Substitutions in a minibinder against 3-hydroxyacyl-ACP dehydratase

The target was 3-hydroxyacyl-ACP dehydratase from an unclassified member of the Bacteroidota.

Target sequence: MLINDLYKYNIISKTDSEIRASIILNKDNLIYKGHFPNIPITPGVCQILIIKEILKKELKINLMIELLSEVKFLAMHNPLEKAQIESIINYKYTDTGRISVTGLLYSDEIKYLKFKGEFK

Starting binder: MDLDDFEFTVTLRPGPDDGESVLKFEMKRGGKIQKTLRIENEDDIAAALNDDPDDRLFKARLKEAIELFRLVQQ

A model of the two together, with the target as the first chain:
């Protein structure tokens, strides 16, 4: 679990279909050593897991990644440049009991990662 | 290297017969597809990593895509 190890978060807003969160990365986390040469970069896998963990905790459900229909790597996130980022998580329960999710991580005008997928 | 010029897209779907995942990794520049990789197994991973051009951004994003592939297999 990456909560309180890699990041902490606070809810900005939460509805039946959308969660907006503020995320503060721990720039001293060991994952920042050796990912991209000499520049700390938050891995894209960790960004997806951050969104999954926030969704799991806020909805109080267990989630497994079933499908990633699209993952766009848009920009590298460096916590030394921007320690605080934001997430928009749009979600909807399907008629099969899965959860359809669109996730965005961004800061100001910079988008880092956008994905679309399904969890169960 | 100009990070704003490139877009990387990963698609990860269950395979049609066995439920094993298939990864499609796509690099675009200026809206034009420059490279597409299809990974269905560990042999494809090894081939993709050995066909590594001297492009650190592509290599880094490919490694992230492979991590997603392995995550879903668990």
């Amino acid at each position: 679990m990456l909560i309180n190890d890699l990041y902490k978060y606070n809810i900005i807003s939460k509805t039946d279909s959308e969660i907006r969160a503020s995320i503060i990365l721990n720039k001293d986390n060991l994952i920042y050593k050796g990912h991209f040469p000499n520049i700390p970069i938050t891995p894209g896998v960790c960004q997806i897991l951050i969104i999954k963990e926030i969704l799991k905790k806020e909805l109080k459900i267990n989630l497994m990644i079933e499908l990633l229909s699209e993952v766009k790597f848009l920009a590298m996130h460096n916590p030394l440049e921007k320690a605080q980022i934001e997430s928009i998580i749009n979600y909807k329960y399907t008629d099969t009991g899965r959860i359809s999710v669109t996730g965005l991580l961004y800061s100001d005008e910079i988008k880092y990662l956008k994905f679309k997928g399904e969890f169960k | 290297m100009d990070l704003d010029d490139f877009e990387f897209t990963v698609t990860l779907r269950p395979g049609p017969d066995d439920g094993e995942s298939v990864l499609k990794f796509e690099m675009k520049r200026g809206g034009k597809i420059q490279k597409t990789l299809r990974i269905e197994n560990e042999d494809d991973i090894a081939a993709a990593l050995n066909d590594d051009p001297d492009d650190r951004l592509f290599k880094a994003r490919l490694k992230e895509a492979i991590e997603l592939f392995r995550l879903v297999q668990q």

All structures and binding outcomes below were predicted in silico, not measured.

1. The first variant was R56P/A60L/E64D, all in the binder's second helix. R56 had rested on target P37, A60 had grazed target F36, and E64 had contacted target H35 and P43 while hydrogen bonding to the G44 backbone. The mutant was expected to bind less avidly than the starting design. It could not be placed reliably, so the cause remained unclear.

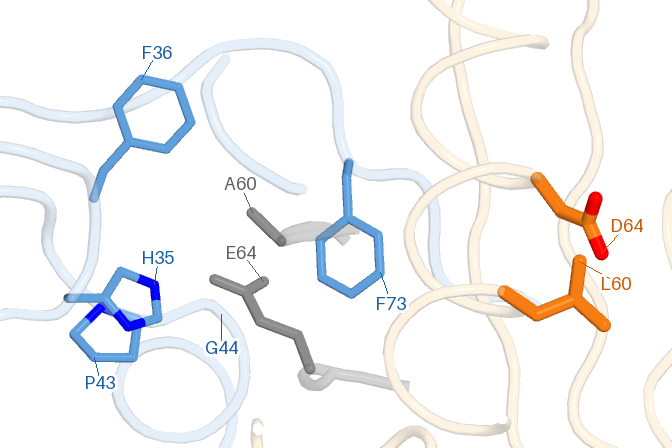
E64D and A60L laid onto the earlier pose, with old side chains gray, new ones orange, and target H35, F36, P43, G44 and F73 blue. These views use one predicted model apiece and draw its polar contacts as dashes; the discussion ignores those that don't recur across predictions.

2. E7Q/R61W/E64R replaced E64 again, along with E7, which had formed a salt bridge with target K72, and R61, which had contacted target F73, M76 and the A75 backbone. The complex was predicted to be less tight than the starting one. No dependable binding mode emerged, and no single substitution could be blamed.

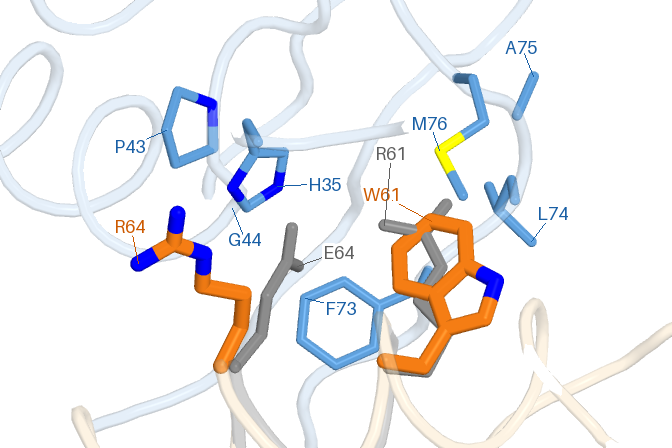
E64R and R61W laid onto the earlier pose, near target P43, G44, F73 and M76.

3. F8Y/A60F changed F8 in the first strand, which had packed against target F73 and paired with its backbone, and A60, at the edge of target F36. Predicted affinity was higher than at the start, and this became the best design so far. Y8 kept the same contacts, while F60 reached target F36, I41 and M76. Filling that hydrophobic patch probably helped, although neither substitution was tested alone.

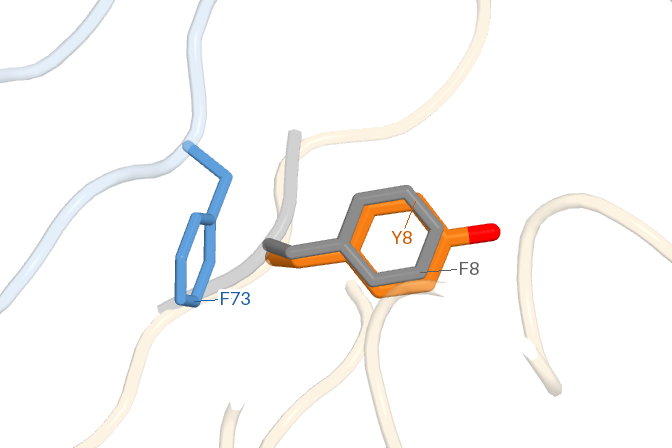
F8Y beside target F73.

4. E7R/F60R/E67K altered the salt bridge to target K72, the ring against target F36, I41 and M76, and a light contact with target V45. The mutant was expected to bind far less avidly than the best design so far. Its placement was uncertain. Repulsion from K72 and a charge in the hydrophobic patch were both plausible causes.

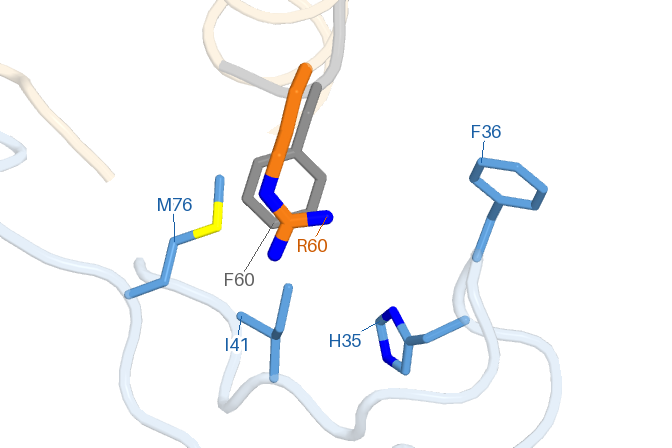
F60R among target H35, F36, I41 and M76.

5. E64R/E67D replaced E64, by then against target P43, F73 and the G44 backbone, and E67, which had brushed target V45. The complex was predicted to be much less tight than with the best design so far. There was no reliable pose, but arginine may have been too long to fit so close to the target backbone.

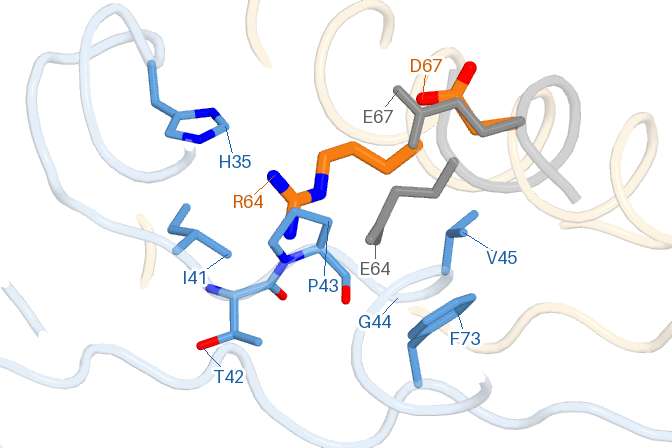
E64R and E67D near target P43, G44, V45 and F73.

6. Y8H/L12R/E67N changed two strand residues, Y8 and L12, which had paired with and packed against target F73 and L68 respectively, plus E67 near target V45. Predicted affinity was lower than for the best design so far. H8 kept its contacts, but R12 lay on target L67 and paired with S69, and binder T11 lost its hold on S69. Disturbed strand pairing may have outweighed the packing gained elsewhere.

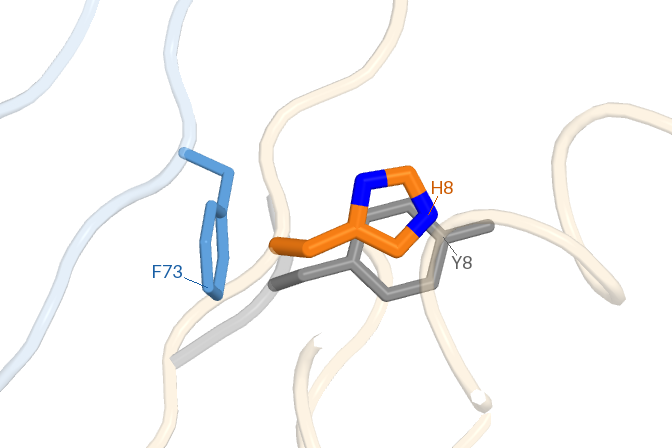
Y8H beside target F73.

7. L68F enlarged a binder helix residue that had sat against target V45, I48 and L68. The mutant was expected to bind less avidly than the best design so far. The ring kept those partners and added target G44, V71 and F73, but binder L71 left target I65. Despite its extra contacts, phenylalanine probably crowded a site that leucine already fitted.

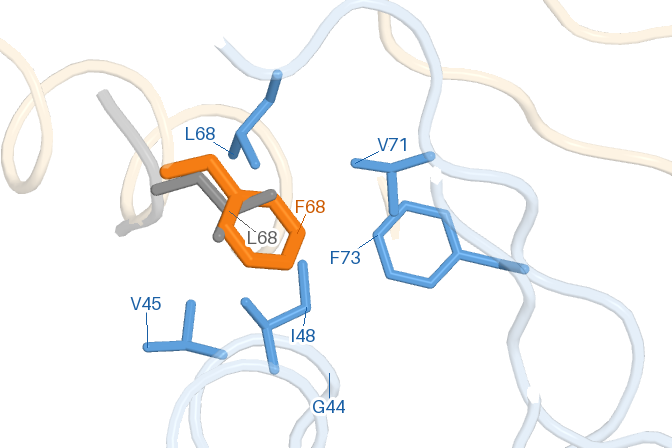
Binder L68F among target V45, I48, L68, V71 and F73.

8. E7Q/L68E removed the charge paired with target K72 and replaced the leucine against target V45, I48 and L68. The complex was predicted to be far less tight than with the best design so far, and its geometry was unresolved. Burying a carboxylate among hydrophobic residues was a likely cost, though the lost salt bridge could have contributed.

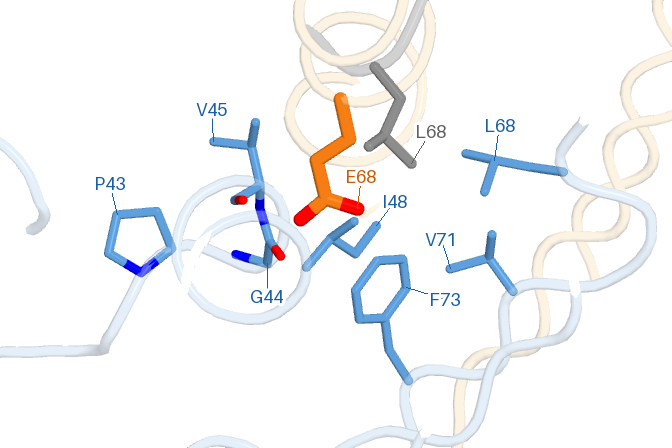
Binder L68E among target V45, I48, L68, V71 and F73.

9. D4Y/E7R/L71I changed a loop residue skimming target L74 and A75, the partner of target K72, and a helix leucine resting on target L49 and I65. Predicted affinity was lower than for the best design so far. Y4 made no lasting contact, R7 formed no salt bridge, and I71 only grazed target V45 and I65. Binder V72 also left I65, suggesting that several small losses added up.

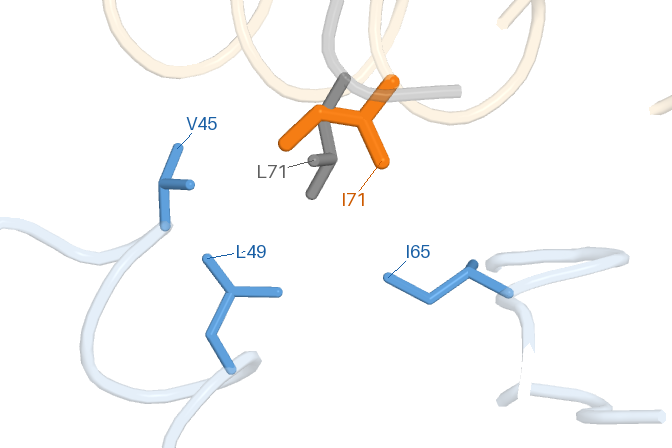
L71I near target V45, L49 and I65.

10. F60Y added a hydroxyl to the ring lying on target F36, I41 and M76. The mutant was expected to bind about as avidly as the best design so far, and it was not carried forward. Y60 kept all those partners, although binder E64 lost target P43 and binder L68 lost target L68. The patch apparently accepted either ring.

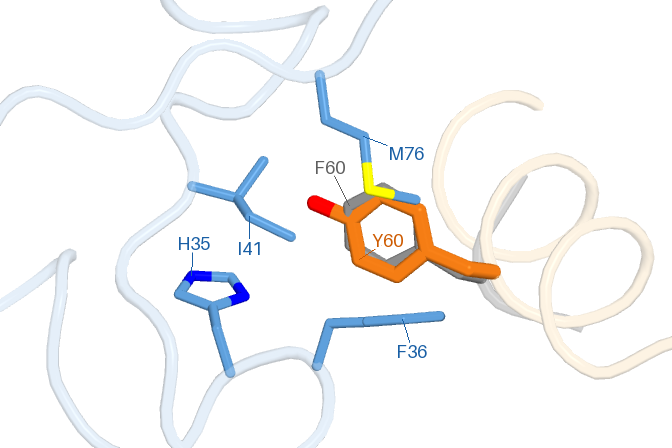
F60Y among target H35, F36, I41 and M76.

11. Y8L/V10W/L71I replaced two strand residues packed against target F73, with V10 also paired to the target V71 backbone, and the leucine on target L49 and I65. The complex was predicted to be much less tight than with the best design so far. No trustworthy pose was available, but tryptophan may have been too bulky to let the strands pair.

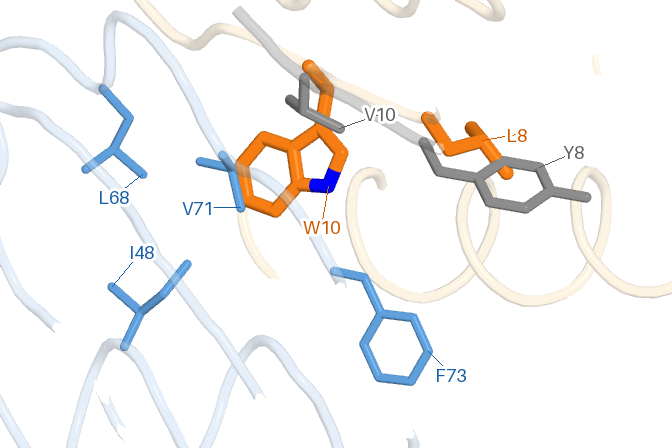
V10W and Y8L near target I48, L68, V71 and F73.

12. E64S shortened the glutamate that had contacted target P43, F73 and the G44 backbone. Predicted affinity was far higher than for the best design so far, and E64S was carried forward with F8Y/A60F. S64 hydrogen bonded to the backbone of target G44 and V45 and packed against V45 and F73, while binder V10 gained target V71 and binder F60 traded target M76 for P43. A small, neutral side chain probably let the helix settle without burying a charge.

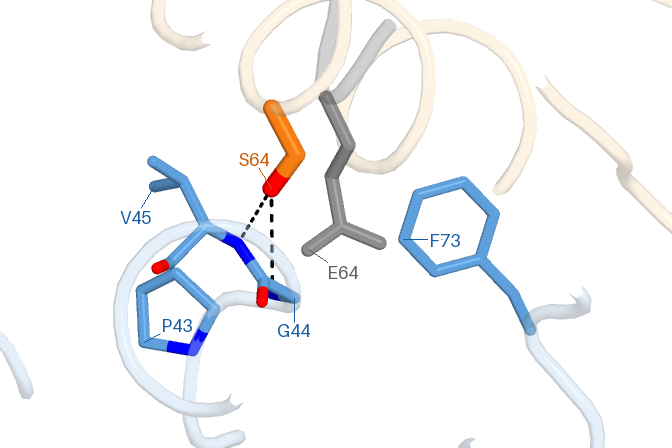
E64S beside target P43, G44, V45 and F73.

13. E7Q/Y8M changed E7, by then only brushing target K72, and Y8, which had paired with and leaned on target F73. The mutant was expected to bind far less avidly than the best design so far. The binder shifted, M8 made only glancing contacts, and S64 lost its hold on target V45. The ring at position 8 may have steadied the strand, although its effect was not isolated.

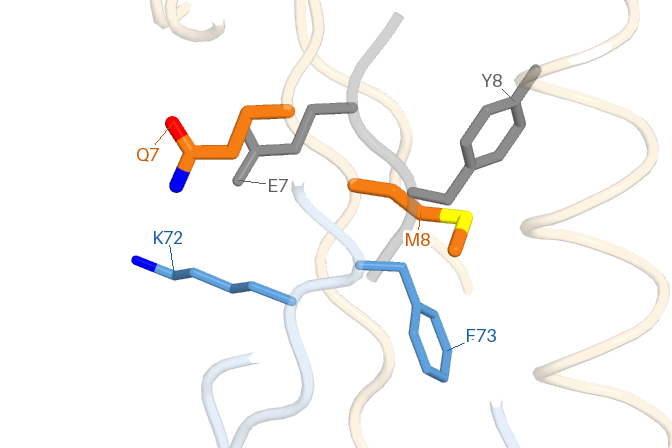
Y8M and E7Q near target K72 and F73.

14. R56F/R61Q/Q74R replaced the arginines lying on target F36 and F73, respectively, and the terminal glutamine near target M64. The complex was predicted to be far less tight than with the best design so far. F56 contacted target F36 and I41, Q61 stayed on F73, and R74 had no stable partner. These contacts did not explain so large a drop.

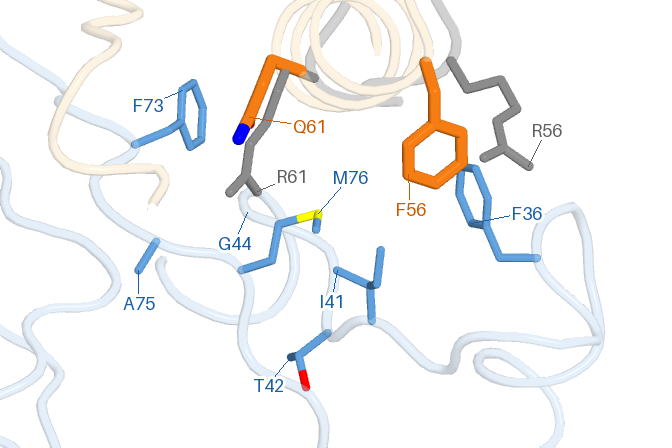
R61Q and R56F near target F36, I41, F73 and M76.

15. R56L changed only the arginine against target F36. Predicted affinity was far lower than for the best design so far. L56 contacted target F36 and M76, but binder Y8 lost its backbone bond to target F73, and binder R61 also left F73. Arginine's length or charge may have helped to hold an orientation that suited strand pairing.

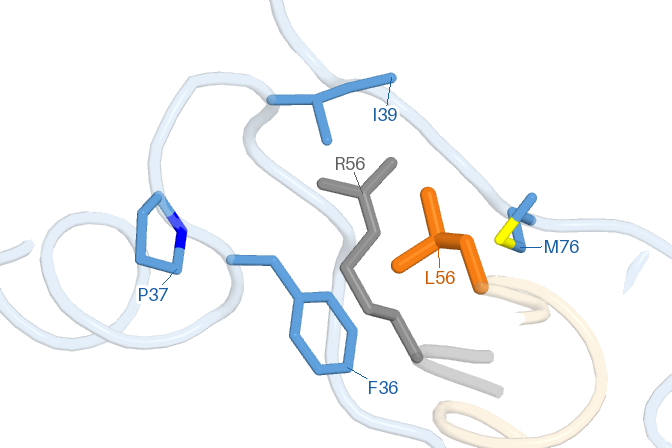
R56L near target F36, P37, I39 and M76.

16. E7A/L12I altered the faint contact with target K72 and the leucine that had paired with and packed against target L68. The mutant was expected to bind much less avidly than the best design so far. The binder moved, I12 merely grazed target I65 and E66, and the backbone bonds to target L68 and F73 disappeared. Loss of pairing at both ends of the strand was the likely cause.

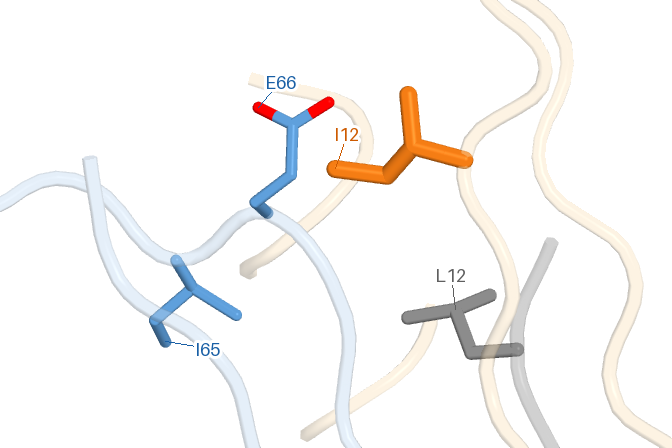
L12I near target I65 and E66, with the old binder laid onto the new pose.

17. V10A/T11S/L12V trimmed consecutive strand residues: V10 had packed against target V71 and F73, T11 against target S69, and L12 against target L68. The complex was predicted to be tighter than with the best design so far, and all three substitutions were kept. A10 and V12 gave up packing but retained their backbone bonds, and S11 stayed on S69. Binder R13 gained a hydrogen bond to the S69 backbone, while S64 lost its bond to target G44. Smaller side chains may together have let the strand seat more easily.

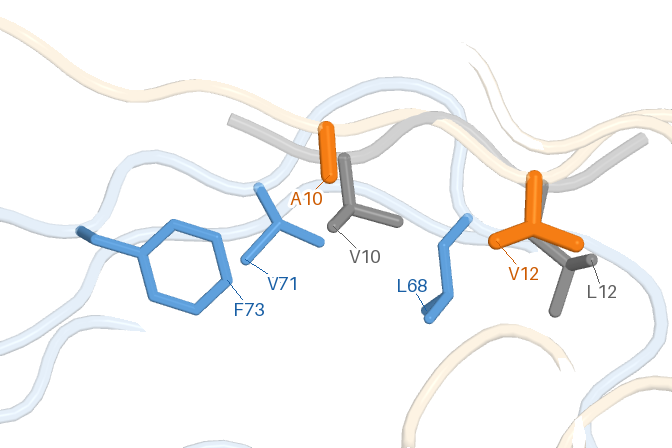
V10A and L12V beside target L68, V71 and F73.

18. M1V changed the binder's first residue, which had no lasting contact with the target. Predicted affinity was similar to that of the best design so far, and the substitution was not kept. V1 made no stable contact either, presumably because it lay outside the interface.

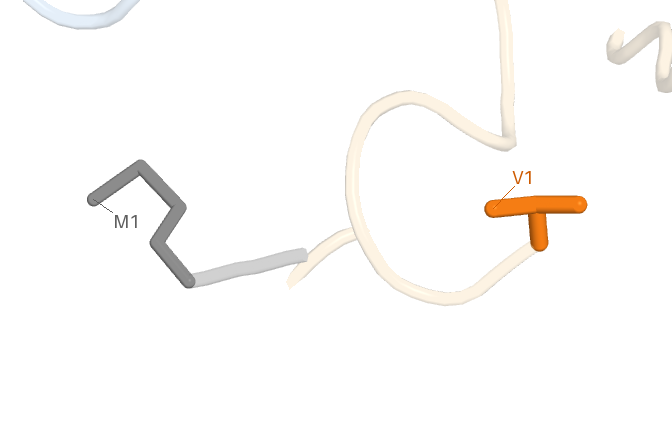
M1V, with the old binder laid onto the new pose and no target residue close enough to draw.

19. R61M/A65M replaced two helix residues, R61 resting on target F73 and A65 just reaching it. The mutant was expected to bind far less avidly than the best design so far. M61 contacted target F73 and M76, and M65 contacted target V71 and F73, but binder L68 lost both V71 and F73, and S64 lost F73. The methionines may have displaced better-fitting packing.

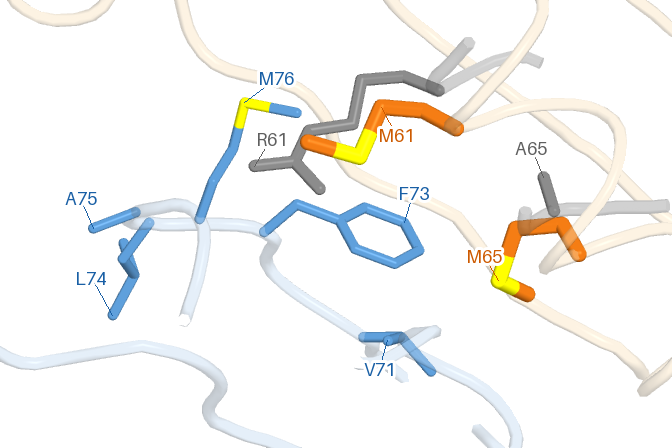
R61M and A65M near target V71, F73 and M76.

The best design overall carried F8Y/V10A/T11S/L12V/A60F/E64S. Its interface was modelled with confidence, and it was predicted to bind far more tightly than the starting design.

Final binder: MDLDDFEYTASVRPGPDDGESVLKFEMKRGGKIQKTLRIENEDDIAAALNDDPDDRLFKFRLKSAIELFRLVQQ

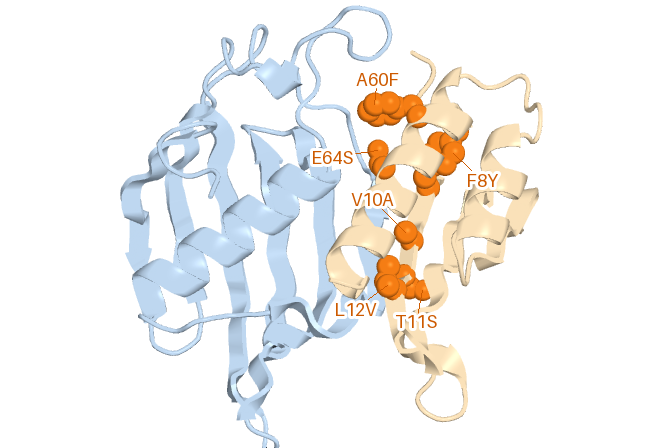
The final complex, with the target pale blue, the binder pale orange, and side chains that differ from the start as orange spheres.

The predictions favored a binder strand whose positions 8, 10 and 12 paired with the backbone of target F73, V71 and L68, with an aromatic residue at 8 and compact side chains at 10 to 12. On the binder helix, they favored phenylalanine or tyrosine at 60 for target F36, I41 and M76, serine at 64, and leucine at 68 for the hydrophobic surface around target V45 and I48. Arginine was preferred at 56. R61 and L71 also stayed, though they were only ever changed alongside other residues.

The predictions disfavored variants with a charge at binder position 60 or 68, arginine at 64, or extra bulk at 10, 65 or 68, with much of that evidence coming from combined substitutions. Added hydrophobic contacts did not improve predicted binding when they came at the cost of strand pairing.